The target was an RNA-binding protein from Candidatus Curtissbacteria, or possibly one domain of it: MFTQVGDLIKTLPKRSKTPDAIVALHVRRAFFDSLKKVCGDLPESVLKTARPTSFKKGVLTVKSPGLMSSELQMRAGGLMRDINETLGKKIVRSLRFRSF

The starting design was a 94-residue minibinder: SSKKEIKKAIKEVKKQIEKEEKKAVKAYVRRLKKHFSKRKAKKRIRELNRNIREVKRGRPTVETAIQLMVVFRSRRLQRLLDKLLKLLEEAEKN

Predicted structure:
């Protein structure tokens, strides 16, 4: 069993465009894991309002209601750090929060 | 009687919740002003106040109620209030 998402990514063929889609899936999973950890003081119903919508060129975009979007932005440094620790290397270079 | 004690406890818990909610609003507003531009902070404060007003009028949307959970951290006291209201309901059946 792989110990980190980074180990799984290393096993993919380099000439395939599938690795970008697979990386985005793993980034999305790491985001939810880190959200539960960093924002564990918030109810699950609140956490579920945060929707990762895209991961492109190191930028993870997350949509949520305005009060939650502001809360996530205030916690962004800790959140991004934990996401990359979960991934095993610096894959997410910035977080972008958009509100509904 | 037991009903009288339950009603007194409900009143005290409601008063504590209101006090904690006022503190939580002030704290969230202070954090908004610290982390965001004046313009963005004002927008979020208006949104916060609109959501609070919707709850006070009754029948907030589920989305409004969930969004306010970002700000209000009185879950322990709210659970206690719910338990007390259930006990009062049962006492009034008998």
């Amino acid at each position: 069993m792989f110990t980190q998402v980074g180990d799984l990514i290393k096993t993919l063929p380099k000439r395939s465009k599938t690795p970008d889609a697979i990386v985005a899936l793993h980034v999305r999973r790491a985001f939810f894991d880190s959200l539960k950890k960093v924002c564990g003081d918030l109810p699950e119903s609140v956490l579920k309002t945060a929707r990762p919508t895209s991961f492109k060129k190191g930028v993870l975009t997350v949509k949520s209601p305005g009060l939650m979007s502001s809360e996530l932005q205030m916690r962004a440094g800790g959140l991004m750090r934990d996401i990359n620790e979960t991934l095993g290397k610096k894959i997410v270079r910035s977080l972008r929060f958009r509100s509904f | 009687s037991s009903k009288k004690e339950i009603k007194k406890a409900i009143k005290e818990v409601k008063k504590q919740i209101e006090k904690e909610e006022k503190k939580a609003v002030k704290a969230y507003v202070r954090r908004l002003k610290k982390h965001f531009s004046k313009r963005k902070a004002k927008k979020r404060i208006r949104e916060l106040n609109r959501n609070i007003r919707e709850v006070k009028r009754g029948r907030p949307t589920v989305e409004t109620a969930i969004q306010l959970m970002v700000v209000f951290r009185s879950r322990r006291l709210q659970r206690l209030l719910d338990k007390l209201l259930k006990l009062l309901e049962e006492a009034e059946k008998n």

The site was largely helical. One target stretch ran from Pro65 to Arg75, presenting the hydrophobic Leu67, Met68 and Met74 among the polar Ser70, Glu71 and Gln73. A second ran from Asp41 and Pro43 to Ser45 and Val46. Every structure and outcome here was computed, and none was measured. Each step modified the best design so far, called the parent.

Step 1 made E47R and L48M in the binder's second helix. Glu47 had only grazed the target's Gly66 and Leu67, while Leu48 rested against Leu67. Predicted affinity fell sharply. Arg47 reached Leu67, but Met48 found no steady partner, and the binder's Lys40 and Arg44 each lost a hydrogen bond. Giving up the leucine contact may have been costly, though the two substitutions could not be separated.

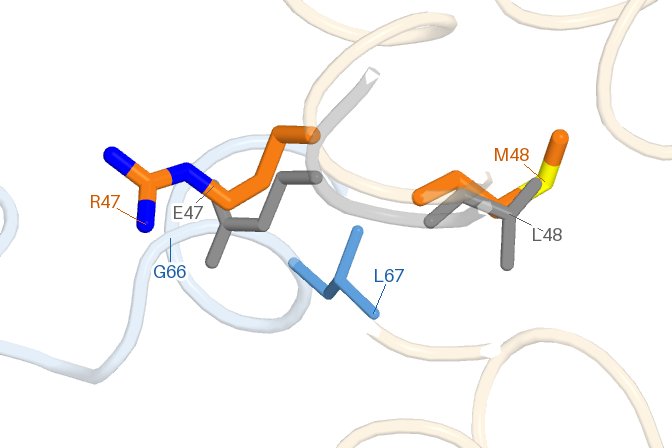
E47R and L48M beside the target's Gly66 and Leu67, with old side chains in gray, new ones in orange and target residues in blue. Each close-up shows one of several predicted models, with close polar atoms joined by dashes; the discussion ignores those that don't recur across predictions.

Step 2 paired I66K with Q67Y in the third helix. The binder's Ile66 had sat on the target's Ser45 and Val46. Its Gln67 had touched Pro65 and Leu67 and hydrogen-bonded to the backbone of Gly66 and Leu67. The variant was predicted to bind much more weakly. Lys66 hardly met the target, and Tyr67 kept some packing but neither hydrogen bond, so both nonpolar and polar fit probably suffered.

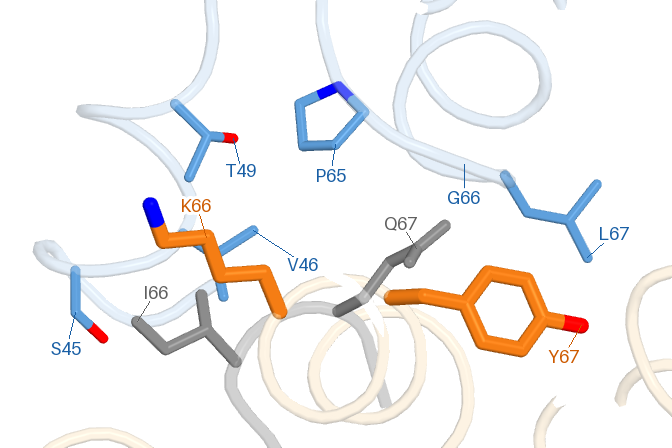
Q67Y and I66K with the target's Ser45, Val46 and Pro65 to Leu67.

Step 3 combined K40R, I66W and Q67Y, replacing the same two residues along with Lys40, which had hydrogen-bonded to the target's Gln73. This was predicted to be strongly deleterious. The binder shifted, with Trp66 on the target's Pro43, Tyr67 against Leu42, Val46 and Glu71, and Arg40 without a stable contact. Two large rings may not have fitted the original arrangement.

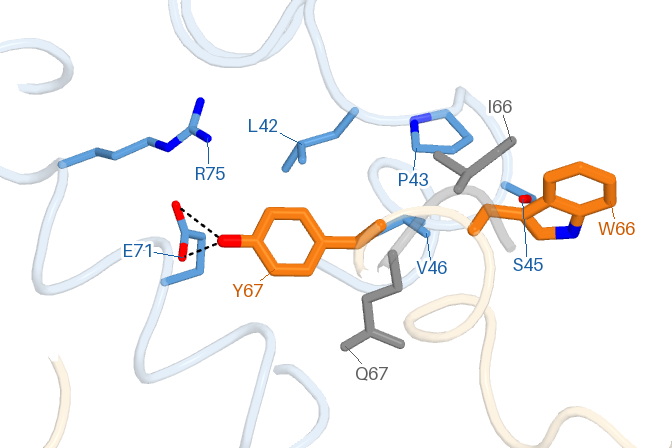
Q67Y and I66W near the target's Pro43, Val46 and Glu71, with the old binder laid onto the new pose.

In step 4, L32I and L48N changed one leucine that brushed the target's Ser70 and Met74 and another that lay on Leu67. The result was far inferior by the score. No reliable binding arrangement emerged, so there were no contacts to interpret, although a polar asparagine would plausibly be a poor partner for Leu67.

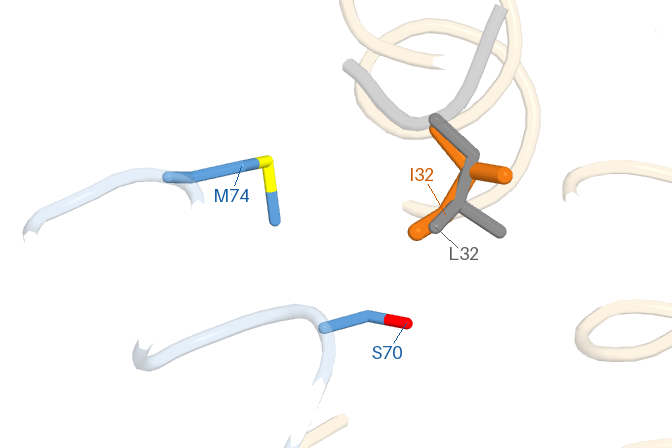
L32I beside the target's Ser70 and Met74.

Step 5 made Q67R alone, replacing the glutamine bonded to the backbone of the target's Gly66 and Leu67. It was expected to hurt badly. Arginine still touched Pro65 and Leu67, but bonded to the backbone of Phe100 instead, and the binder's Lys40 and Arg44 again lost hydrogen bonds. The shorter, neutral glutamine apparently suited this spot better.

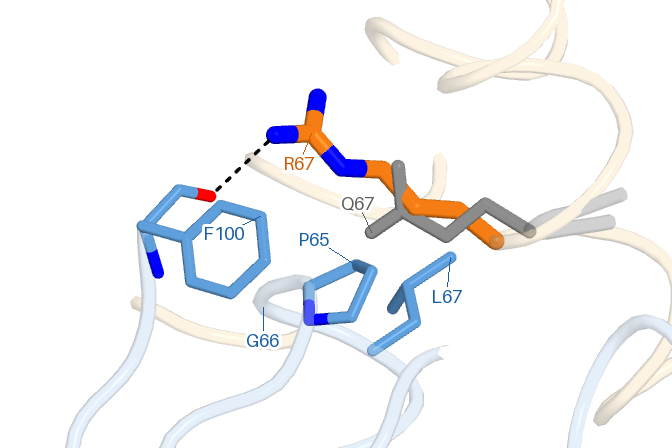
Q67R with the target's Pro65, Gly66, Leu67 and Phe100.

Step 6 brought F36H, I66F and V70H. The binder's Phe36 had covered the target's Ser70, Gln73 and Met74, Ile66 had met Ser45 and Val46, and Val70 had lain against Met68 and Glu71. Predicted affinity dropped steeply, and the binder could not be placed with confidence. Three packing residues had changed at once, leaving the cause open.

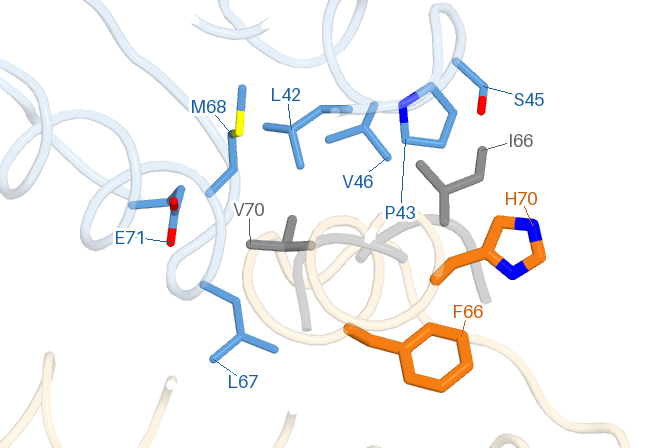
V70H and I66F near the target's Val46, Met68 and Glu71, with the variant laid onto the parent's pose.

Step 7 tried F36L, I66N and Q67N, at the binder's contacts with Met74, Val46 and the Gly66–Leu67 backbone, respectively. Much weaker binding was predicted. Leu36 only skimmed the target's Ser70, Asn66 bonded to Ser45 but left Val46, and Asn67 kept just one backbone bond. The new polar contact probably could not repay the lost hydrophobic coverage.

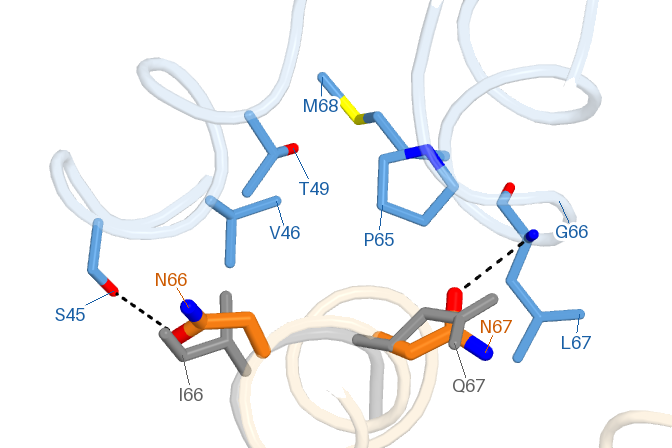
Q67N and I66N with the target's Ser45, Val46, Thr49, Gly66 and Leu67.

Step 8 introduced F36Y, N51H and E63D. Phe36 had spanned the target's Ser70, Gln73 and Met74, whereas Asn51 and Glu63 had made only glancing contact with Leu67 and Pro65. The set was predicted to be highly deleterious. Tyr36 no longer covered Met74, His51 remained marginal, and Asp63 had no lasting contact. Uncovering the methionine was one possible cause among several.

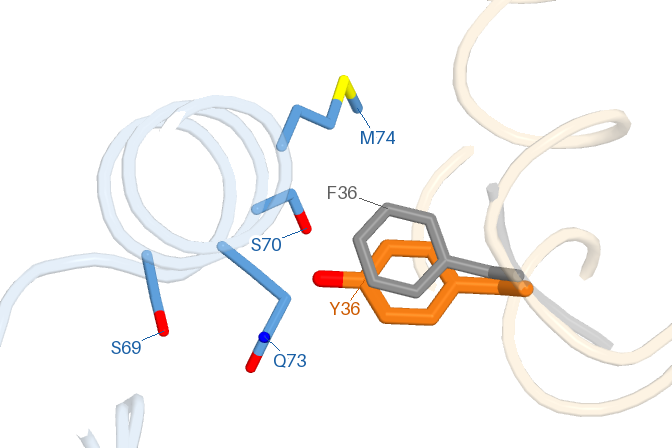
F36Y against the target's Ser70, Gln73 and Met74.

Step 9 made V70I and V71Y. The first of these binder valines had contacted the target's Met68 and Glu71, and the second had just reached Leu67. By the score, the variant was greatly inferior. Its placement was too uncertain to read, though enlarging two neighbors could have crowded the third helix.

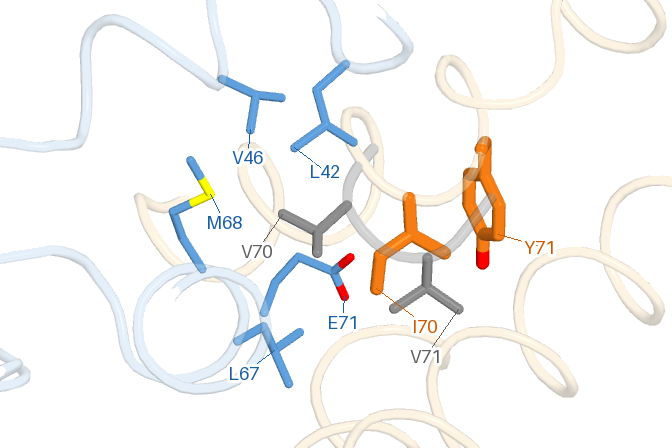
V70I and V71Y near the target's Leu67, Met68 and Glu71, with the variant laid onto the parent's pose.

Step 10 made N51L alone, at the asparagine on the fringe of the target's Leu67. The variant was predicted to bind more tightly and became the parent. Leu51 settled against Leu67, as did the binder's Val70, suggesting that a hydrophobic surround suited this leucine. Lys40 and Arg44 lost the same hydrogen bonds as in steps 1 and 5, so those losses alone were unlikely to explain the earlier declines.

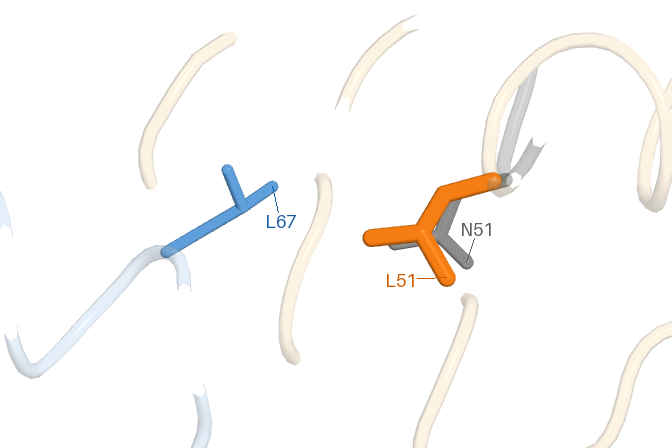
N51L next to the target's Leu67.

Step 11 combined L32R, I66L and M69I. In the new parent, Leu32 touched the target's Met74, Ile66 touched Val46, and Met69 lay across Pro43 and Val46. A large fall in predicted affinity followed, with no trustworthy model of the complex. A charge beside Met74 or altered branching beside Val46 could each have contributed.

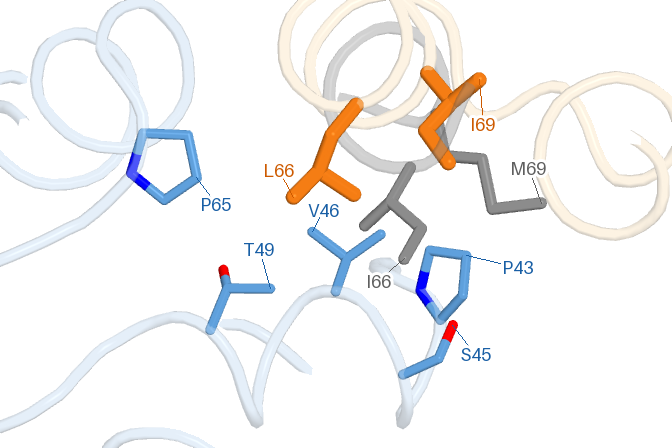
I66L and M69I near the target's Pro43, Ser45 and Val46.

Step 12 made Y28R and D82E. The binder's Tyr28 had leaned on the target's Met74 and bonded to the Leu67 backbone, while Asp82 had no regular contact. The pair was predicted to be beneficial and was carried forward. Arg28 kept the backbone bond and gave up Met74 for a salt bridge with Glu71, and Glu82 stayed off the interface. Charge pairing was a plausible reason, but neither substitution was tested alone.

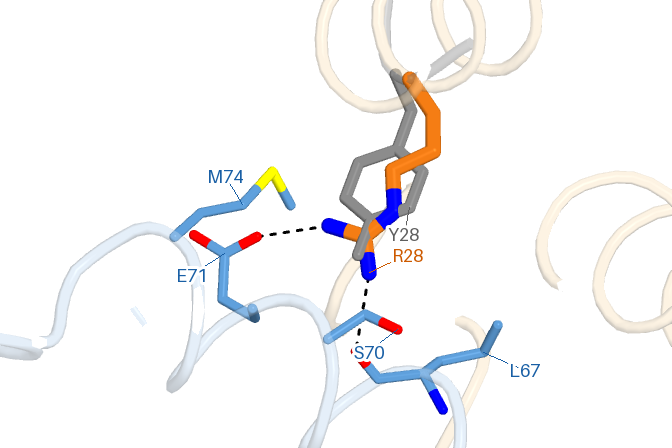
Y28R with the target's Leu67, Ser70, Glu71 and Met74.

In step 13, L51I and Q67K altered two binder residues that touched the target's Leu67, the glutamine also supplying two backbone bonds. Predicted affinity fell a long way. Ile51 retained its contact, but Lys67 met only Pro65. This pointed toward the lysine, in line with the arginine in step 5, without clearing the isoleucine.

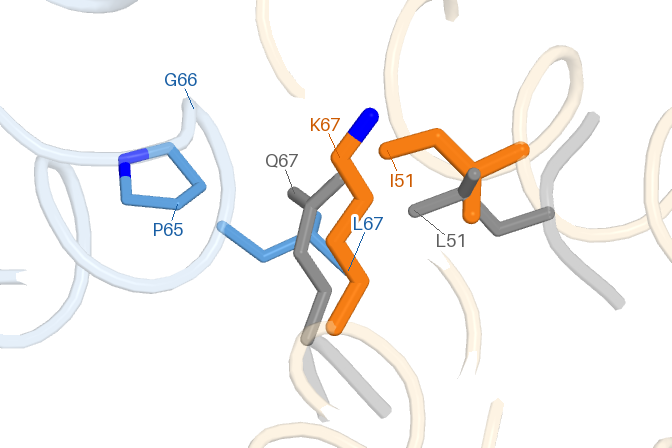
Q67K and L51I beside the target's Pro65, Gly66 and Leu67.

Step 14 paired R28Y with Q78R. Arg28 had engaged the target's Glu71 and the Leu67 backbone, and Gln78, in the fourth helix, had rested on Pro43. The change was predicted to be about neutral, so the parent stayed. Tyr28 hydrogen-bonded to Glu71 and regained Met74, while Arg78 kept Pro43 and added a bond to the Asp41 backbone. Either the salt bridge was dispensable or these gains offset its loss.

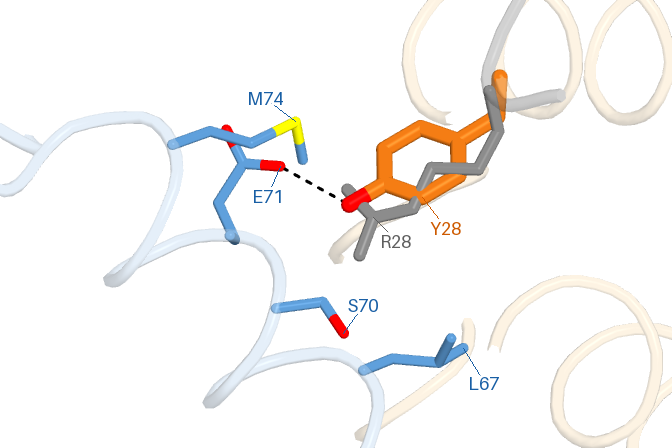
R28Y with the target's Leu67, Ser70, Glu71 and Met74.

Step 15 tried I66M and V70I. The binder's Ile66 had contacted the target's Val46, and Val70 had nestled among Val46, Leu67, Met68 and Glu71. These substitutions were expected to hurt. Ile70 kept all those partners, but Met66 moved from Val46 to Ser45, and the binder's Arg73 lost its contact with Leu42 and its salt bridge to Glu71. Even modest changes of shape seemed to disturb this patch.

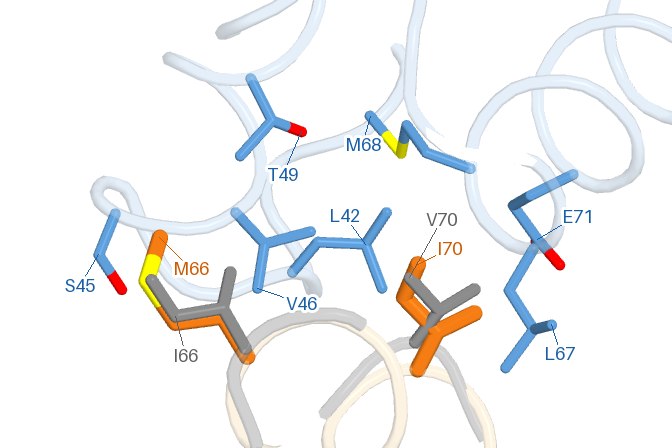
V70I and I66M with the target's Ser45, Val46, Leu67, Met68 and Glu71.

Step 16 combined R28Y, R44Y and Q78R. In the parent, Arg28 paired with the target's Glu71, Arg44 hydrogen-bonded to Ser70 and Gln73, and Gln78 touched Pro43. Predicted affinity rose, and all three were kept. Tyr44 lay over Gly66 and Ser70 while bonding to Gln73. Tyr28 bonded to Ser70 and Glu71, Arg78 reached the Asp41 backbone, and the binder's Lys40 recovered its bond to Gln73.

Since the other two substitutions had been neutral together in step 14, R44Y appeared to make the difference in this background. A flat ring probably suited the surface left open by a glycine. The binder's Gln67 lost both backbone bonds despite the gain, so they were not essential in every setting.

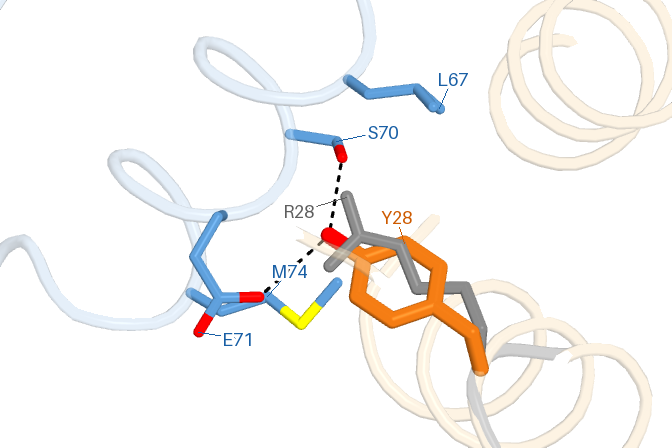
R28Y in this variant, beside the target's Leu67, Ser70, Glu71 and Met74.

Step 17 made L32W and Y44W. Leu32 had lightly touched the target's Ser70 and Met74, and Tyr44 had covered Gly66 and Ser70 while bonding to Gln73. The variant was predicted to bind more weakly. Trp32 gained contacts with Leu67, Ser70 and Met74, including a hydrogen bond to Ser70, but the binder's Tyr28 lost its own bond to that serine. Trp44 kept the packing without the Gln73 bond. The extra bulk may have cost more in polar fit than it returned.

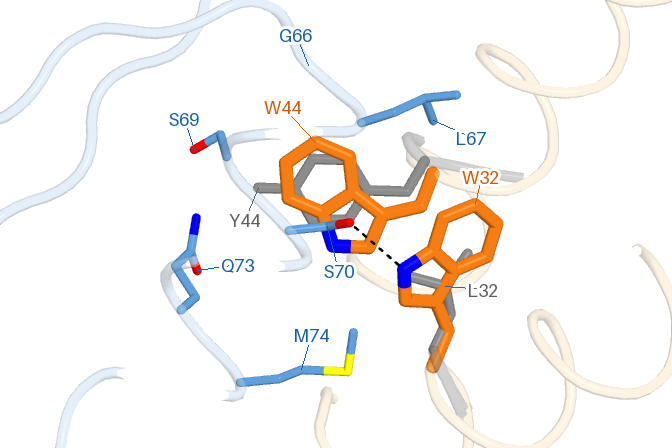
Y44W and L32W with the target's Gly66, Leu67, Ser70, Gln73 and Met74.

The best design overall came from step 16. It differed from the start by R44Y, N51L, Q78R and D82E, was far superior by the score, and had a confidently modelled interface. Its sequence was: SSKKEIKKAIKEVKKQIEKEEKKAVKAYVRRLKKHFSKRKAKKYIRELNRLIREVKRGRPTVETAIQLMVVFRSRRLRRLLEKLLKLLEEAEKN

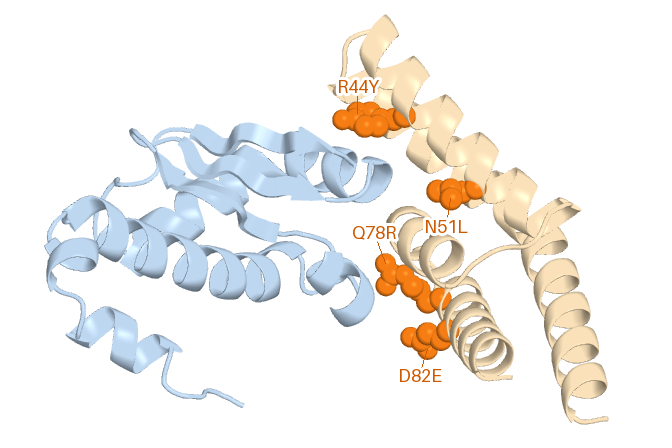
The final complex, with the target in pale blue, the binder in pale orange and side chains that differ from the start as orange spheres.

The predictions favored a hydrophobic surround for the target's Leu67, supplied by the binder's Leu48, Leu51 and Val70. They favored tyrosine at binder position 44, covering Gly66 and Ser70 while bonding to Gln73. The binder's Phe36, His35, Arg31 and Tyr28 covered Met74, and its Ile66 and Met69 covered Val46.

Polar partners completed the modelled interface. The binder's Arg31 and Arg73 paired with the target's Glu71, and Arg73 and Arg78 engaged Asp41. Position 28 accommodated tyrosine or arginine, both able to bond with Glu71, while glutamine remained the preferred residue at binder position 67, beside Pro65.

The predictions argued against arginine at position 67, and more tentatively against the other replacements there. They also disfavored polar residues in place of hydrophobic contacts and added bulk at binder positions 32, 66, 70 and 71, though those substitutions were only tried in combination.